# Tuning a nanobody against a Sutterella antiterminator

Our target was the glycerol-3-phosphate responsive antiterminator from Sutterella, or possibly one domain of it. The site lay mainly along a loop and helix near its N-terminus, and the binder was a nanobody of 124 residues.

The target sequence: MTHCAQAGTLSPRTTEPLVVHKELAEVLANPVIAVVRSAEELAEALTSRVSAIEIRSGDLASLPALIDRVRAARKSVMLYPELIAGLGRDPAAIDFLCGYARPTAIVSTKKQILQKARACGLITIFQIFMIDTQAFETGIQTARRLDCDAVEIMPGAIPHIIREVSSQLPLPVLCAGLVKTEAEIHEVLKAGAQAVATSRRPLWFASSLREVAA

The starting nanobody: QVQLQESGGGLVQAGGSLRLSCAASEHTDDISSMGWFRQAPGKEREFVAAISLKGRLVYYADSVKGRFTISRDNAKRTQYLQMSSLKPEDTAVYYCAAAERNGIILTESDVDYWGQGTQVTVSS

This is the structural model for those sequences.
Amino acid sequence: MTHCAQAGTLSPRTTEPLVVHKELAEVLANPVIAVVRSAEELAEALTSRVSAIEIRSGDLASLPALIDRVRAARKSVMLYPELIAGLGRDPAAIDFLCGYARPTAIVSTKKQILQKARACGLITIFQIFMIDTQAFETGIQTARRLDCDAVEIMPGAIPHIIREVSSQLPLPVLCAGLVKTEAEIHEVLKAGAQAVATSRRPLWFASSLREVAA
Amino acid sequence: QVQLQESGGGLVQAGGSLRLSCAASEHTDDISSMGWFRQAPGKEREFVAAISLKGRLVYYADSVKGRFTISRDNAKRTQYLQMSSLKPEDTAVYYCAAAERNGIILTESDVDYWGQGTQVTVSS
């Protein structure tokens, strides 16, 4: 099974196929990932055709039931653990997730969290904030060393940046933030993004999505 | 309507190699993913491999990982399945598959268009 353990050559290019394992393929099965921050948003996202839901709000007590609900709808669940109330912000919090809640994937900017999550078999997605050129360059180098399964660029609706990240990393690239229209989704997918994570509810129902058979 | 034309099947000795090809008609603008399934006699059709059209993402069934390689030539609208280290249990009819408006094919329900199939027979 392939993970982010790619040989670090000086000249890899984006033309080579990116082999992914089953759970990551499921996360990326549809091009739009619903980012939810409330129970109301979760309920709406579960009626859509998205394959994966990224949870960026909630609390420790409700989290296992929340994840079970997403799985009962036959969708993958991505969790941003730093945004969950009552869940600690250190690697020990991952022991709870790995042992009890079991999300499909962990999204984080924190290396220690991602390393712990990978060690217990969760899919790891390293989020890169595009604050400036130095943050971008540091993020790329961190992604190469971290042995993660994918990267998420935020804000990511810039096709030129998506192409550049794809050319430098042998990893699936997701993008998040500042996507307003279906046309913008298509632009970032053409640029090489494998999926777009968005909290913009109309996009969860974009015509480019397919209904998943029950 | 998309039409898929398979080629490259045949008889090969165990340990040998074959390359399957599947060409799609020029009407592939809406195709997001292509892949291969196979059906052995008396068994259900099973997933083999898939590739996303634009994103270079590939996925393999565990039974073929490391031995089969899926690839695509977008200019020719053709996908390929390079099969190496073939085993008798790889004997099956291999079907080309294509899907519209999907990230990558994972199951039969994702498939919108099927080819007619090509026989691969691996002798011991």

Every structure and binding effect here was computed, and none was measured. Numbering runs sequentially along each chain, without an antibody scheme.

At the start, the binder's CDR2 lay alongside the target loop, with R56 and V58 making backbone hydrogen bonds to target L18, and V58 also to V20. From CDR3, I104 and L106 leaned on the target helix around A25, E26 and A29. Each step began from the best design so far.

## 1. R56F and D112T

Together, R56F and D112T made the binder less sticky toward the target in the prediction, and both were dropped.

In CDR2, R56 had hydrogen-bonded to the backbone of target T14 and rested against T15 and L18. Phenylalanine kept the backbone link to L18 but otherwise touched only P17. The binder shifted, its L57 leaving target L28 and its D110 forming a salt bridge with target R210. Position 112 in CDR3 made no steady contact, so losing arginine is the likelier cause, though the changes were not separated.

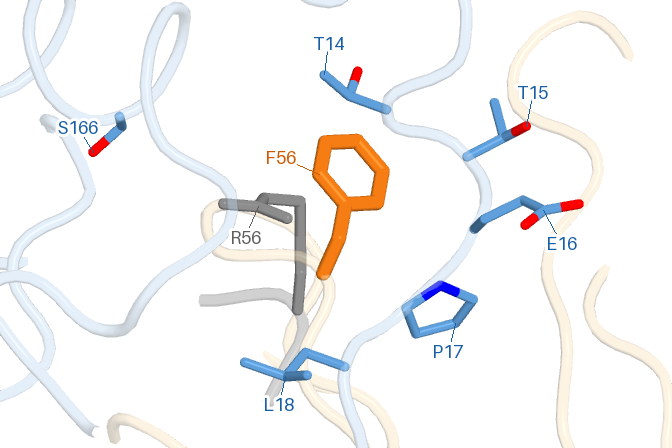
R56F beside target T14 to L18, with the old side chain gray, the new one orange and target residues blue. Only one of the repeated predictions is pictured each time, with dashes for its possible hydrogen bonds; only those that persist from model to model count as bonds in the text.

## 2. R101H

For the binder carrying R101H, predicted association was disfavored relative to the best design so far.

This CDR3 arginine had only grazed target N30. Histidine settled against target R210, and binder L57 reached target P172. Those added contacts do not explain the loss. R101 stayed.

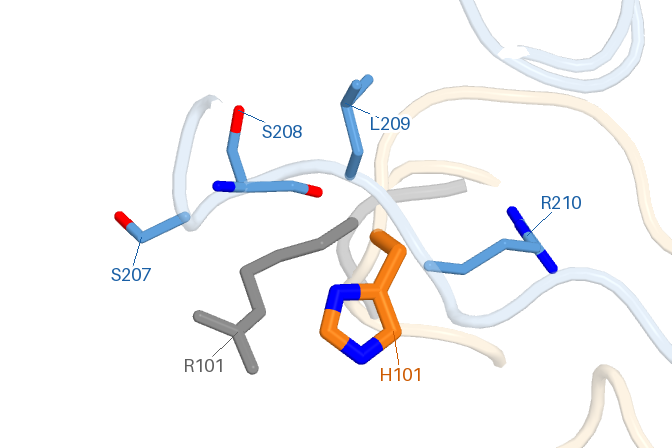
R101H with target S207, S208, L209 and R210.

## 3. Y59L

Next came Y59L. Computed binding was enhanced, and the change was carried forward.

The CDR2 tyrosine had lain across target H21, K22 and A25, where the loop enters the helix. Leucine touched only K22, while binder L57 gained target P172. Perhaps the smaller side chain let this particular version of CDR2 settle more comfortably.

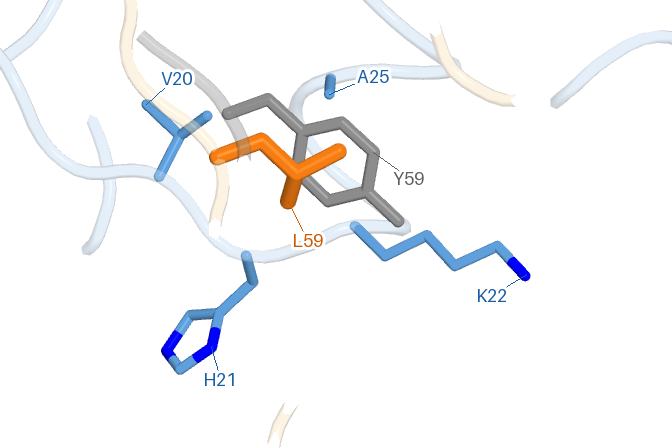
Y59L beside target V20, H21, K22 and A25.

## 4. L59F

The L59F variant, by the prediction, may well bind far less tightly than the best design so far.

Leucine had rested on target K22, but with phenylalanine the binder could not be placed reliably. Ring size alone is a poor explanation, since tyrosine had fitted here. L59 remained.

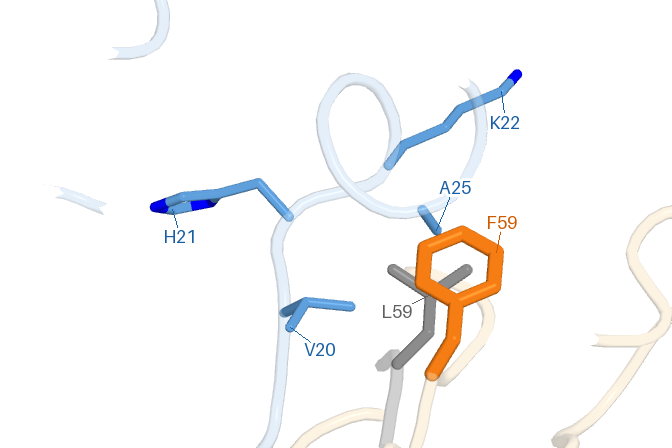
L59F with target V20, H21, K22 and A25.

## 5. G55R and E100Q

The pair G55R and E100Q made the modelled binder stickier, and both changes were kept.

In CDR2, glycine had offered only a backbone hydrogen bond to target Q194. Arginine preserved it and added hydrogen bonds to the Q194 side chain and the backbones of target L28 and Q194, although binder L57 lost target P172. Arginine's long reach and donor-rich tip suit exposed carbonyl oxygens. Position 100 in CDR3 made no lasting contact before or after, so R55 is a plausible source of the gain, but neither change was tried alone.

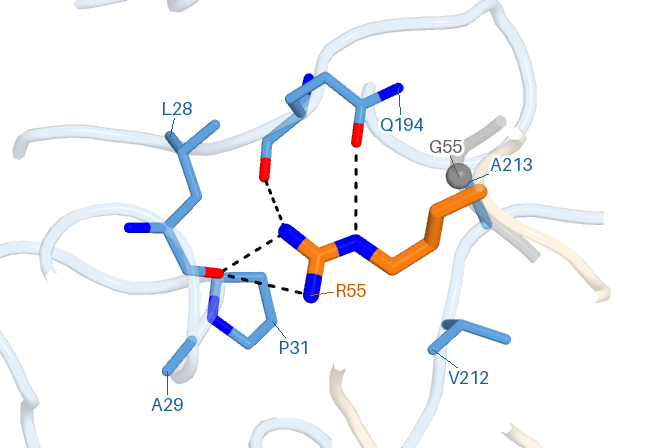
G55R among target L28, A29, P31 and Q194.

## 6. R55Y

With R55Y, computed association was strongly disfavored relative to the best design so far.

No trustworthy arrangement of the complex emerged, so we have no new contacts to read. Presumably a rigid ring with a lone hydroxyl could not replace arginine's bonds to target L28 and Q194. R55 stayed.

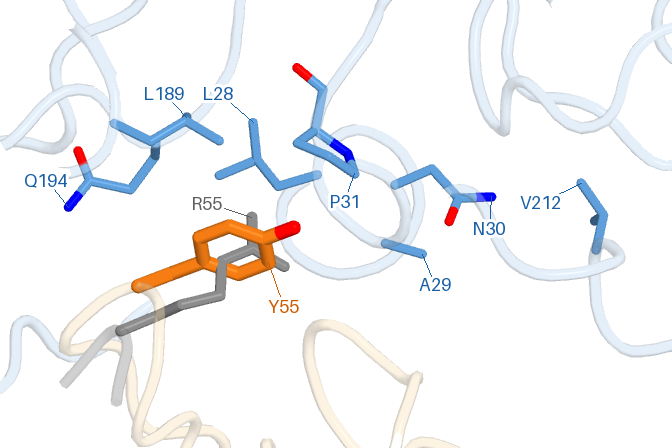
R55Y near target L28 to P31, L189 and Q194.

## 7. R56N

Here the change was R56N. Predicted binding was essentially unaffected, and R56 was retained.

In this design, arginine hydrogen-bonded to the backbones of target T14 and E16 and lay against T14 and T15. Asparagine kept the E16 bond and the backbone link to L18, and touched P17. A short, neutral donor apparently served this loop about as well as a long, charged one.

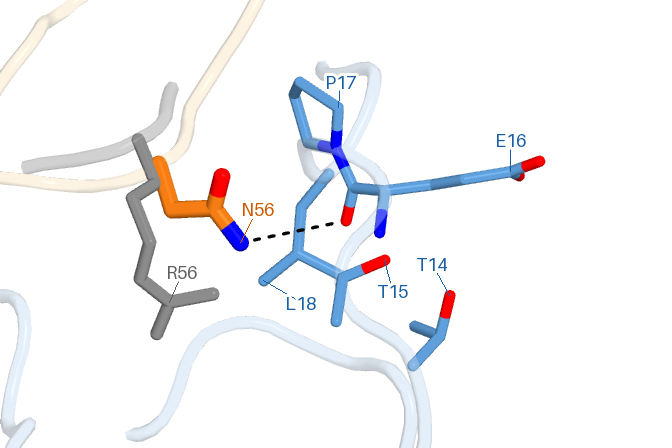
R56N along target T14 to L18.

## 8. R55M

Taken alone, the R55M variant was predicted to bind less tightly than the best design so far, and it was set aside.

Methionine leaned on target L28 and kept the backbone bond to Q194, but arginine's side-chain hydrogen bonds were gone. Elsewhere, binder I51 met target P17 and binder L57 left target L18. Length and greasy contact seemed a poor substitute for a polar tip.

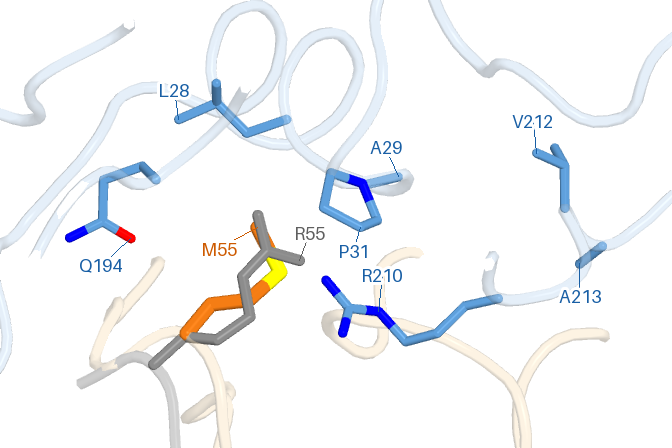
R55M among target L28, A29, P31 and Q194.

## 9. K54Y

K54Y left the modelled binder about as sticky as before, and it was not adopted.

This CDR2 lysine only brushed A213 and A214 at the target's C-terminus, and tyrosine only brushed target L189. Binder R55 and L59 gained contact with target Q194 and H21, respectively, to no evident benefit. Position 54 looked peripheral.

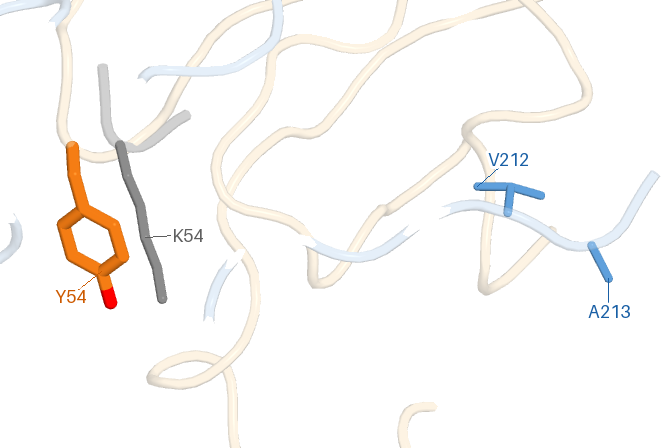
K54Y with target V212 and A213.

## 10. R56P

For the binder carrying R56P, predicted association was weaker than for the best design so far, so R56 stayed.

Proline touched target P17 and kept the backbone bond to L18, presumably through its carbonyl, while binder R55 gained packing against target Q194. But proline cannot donate hydrogen bonds, and those to target T14 and E16 disappeared. That loss, or the stiffer backbone, could explain why it fared worse than asparagine.

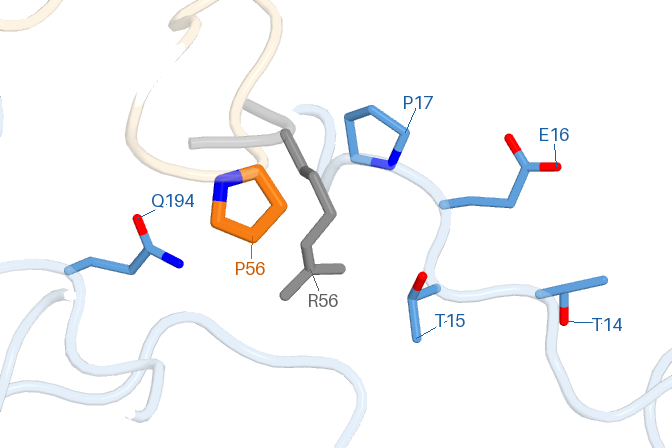
R56P beside target T14 to P17 and Q194.

## 11. K54R

This step examined K54R. Computed binding was about the same, and K54 remained.

Arginine rested against target A214, which lysine had scarcely reached. A chain end is often mobile, so contact there may be worth little.

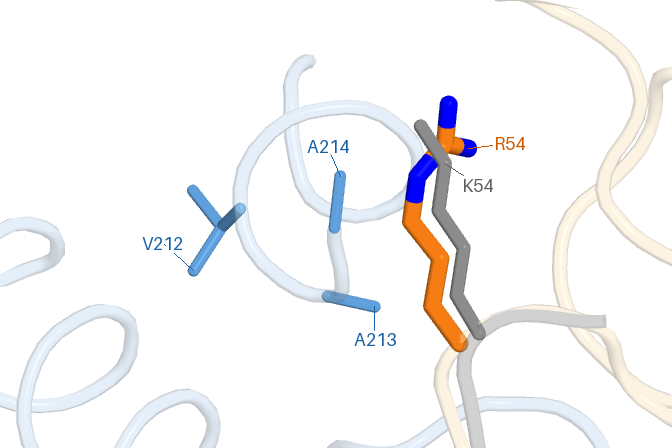
K54R with target V212, A213 and A214.

## 12. R56P and L59M

The variant combining R56P and L59M was expected to bind far less tightly than the best design so far, and it was discarded.

Proline again gave up the hydrogen bonds to target T14 and E16. Leucine 59 had by now been touching target K22 and A25, and methionine extended that to V20 and H21. Yet the pair fared worse than proline alone, suggesting that methionine added a cost in this setting, one the contacts do not reveal.

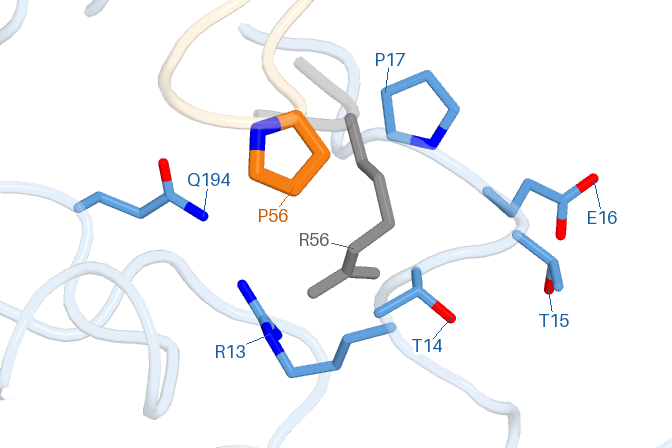
R56P beside target R13 to P17 and Q194.

## 13. R55H

R55H rendered the binder less sticky in the prediction, and arginine was kept.

Histidine lay against target L189 and Q194 and retained the backbone bond to Q194, but its side chain made no hydrogen bonds. Though polar, it was probably too short to reach the target L28 backbone.

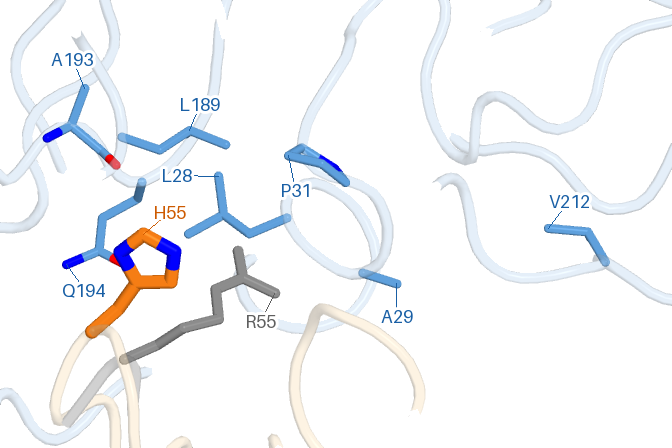
R55H among target L28, L189, A193 and Q194.

## 14. L59Y

With L59Y, predicted association was strongly favored over the best design so far, and the change was carried forward.

Leucine had touched target K22 and A25; tyrosine lay on V20 and A25. The binder's framework also joined in, with F47 against target K22 and K65 hydrogen-bonded to target H21. On the other hand, binder D62 approached the like-charged target E23, and binder L57 left target L18.

Notice that this reversed step 3. The starting tyrosine returned to a binder now carrying R55 and Q100, and it sat differently. The better residue at 59 apparently depended on the rest of the design.

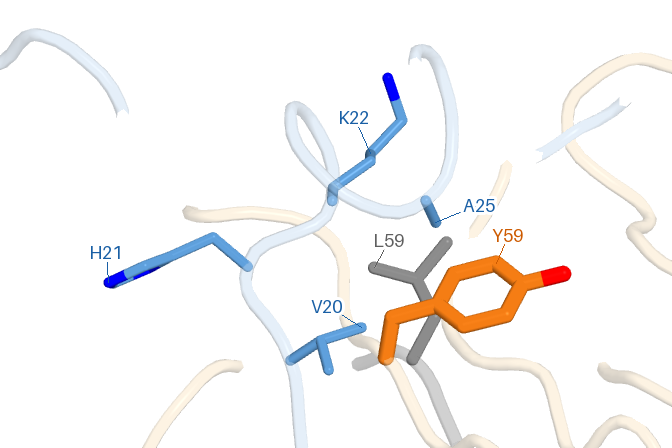
L59Y beside target V20, H21, K22 and A25.

## 15. Y59D

Then came Y59D. Modelled binding was greatly diminished, and Y59 stayed.

The binder found no dependable position on the target. Aspartate removed the ring that had covered target V20 and A25, and a short, charged side chain probably suited that nonpolar patch badly.

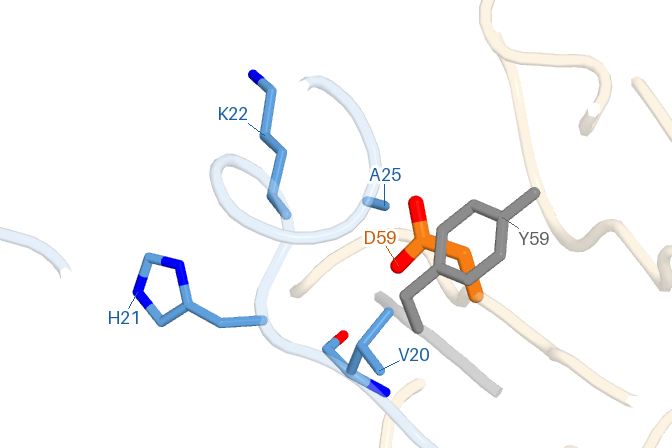
Y59D with target V20, H21, K22 and A25.

## 16. L106Q

On its own, the L106Q variant was predicted to bind far less tightly than the best design so far, and it was dropped.

This CDR3 leucine had spanned K22, A25 and E26 on the target helix. Glutamine hydrogen-bonded to K22 and still touched E26, but lost A25. Binder L57 regained target L18, and binder D62 moved away from target E23, without rescuing the design. The helix seemed to prefer a hydrophobic partner for its alanine and the carbon stems of its charged residues.

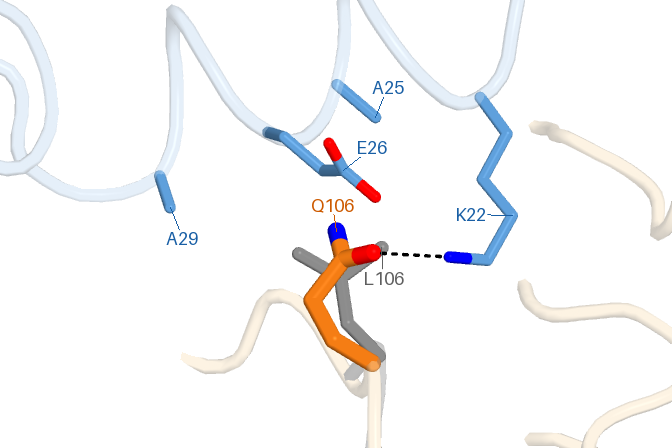
L106Q beside target K22, A25, E26 and A29.

## 17. L57N and L106I

Together, L57N and L106I made the computed binder far less sticky, and neither was kept.

In CDR2, L57 had rested on target Q194, while L106 had covered the target helix. The new complex was too uncertain to interpret. Asparagine removed hydrophobic surface and isoleucine moved a branch closer to the backbone; either or both could have been responsible.

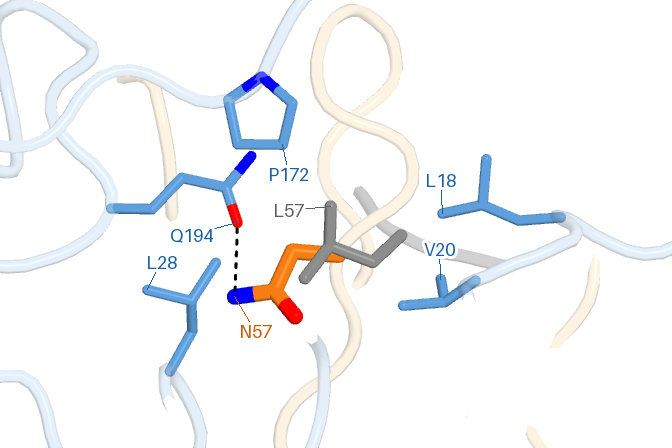
L57N among target L18, V20, L28, P172 and Q194.

## What the predictions favored

The best design overall came from step 14: QVQLQESGGGLVQAGGSLRLSCAASEHTDDISSMGWFRQAPGKEREFVAAISLKRRLVYYADSVKGRFTISRDNAKRTQYLQMSSLKPEDTAVYYCAAAQRNGIILTESDVDYWGQGTQVTVSS

It differed from the start only by G55R and E100Q, yet it was predicted to bind far better, with a confidently modelled interface.

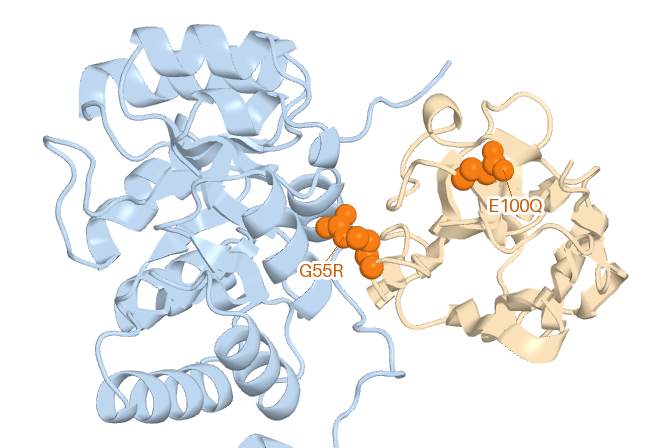
The whole final complex, with the target pale blue, the binder pale orange and the side chains changed by G55R and E100Q as orange spheres.

So what did this target want? The predictions favored a CDR2 paired backbone to backbone with target L18 and V20 through binder positions 56 and 58, with V58 and framework Y60 covering target V19. At binder position 55 they favored arginine, a long donor reaching target L28 and Q194, over methionine, histidine and especially tyrosine. At 56, arginine and asparagine did about equally well, suggesting a preference for polar side chains, although R56 showed no side-chain hydrogen bond in the final complex. Position 54 tolerated lysine, arginine or tyrosine.

Toward the target helix, the predictions favored nonpolar cover from binder I104 and L106 and, once R55 and Q100 were present, tyrosine at 59, supported by framework F47 and K65. They argued against proline at 56, aspartate or phenylalanine at 59, histidine at 101, glutamine at 106, and the pairing of L57N with L106I.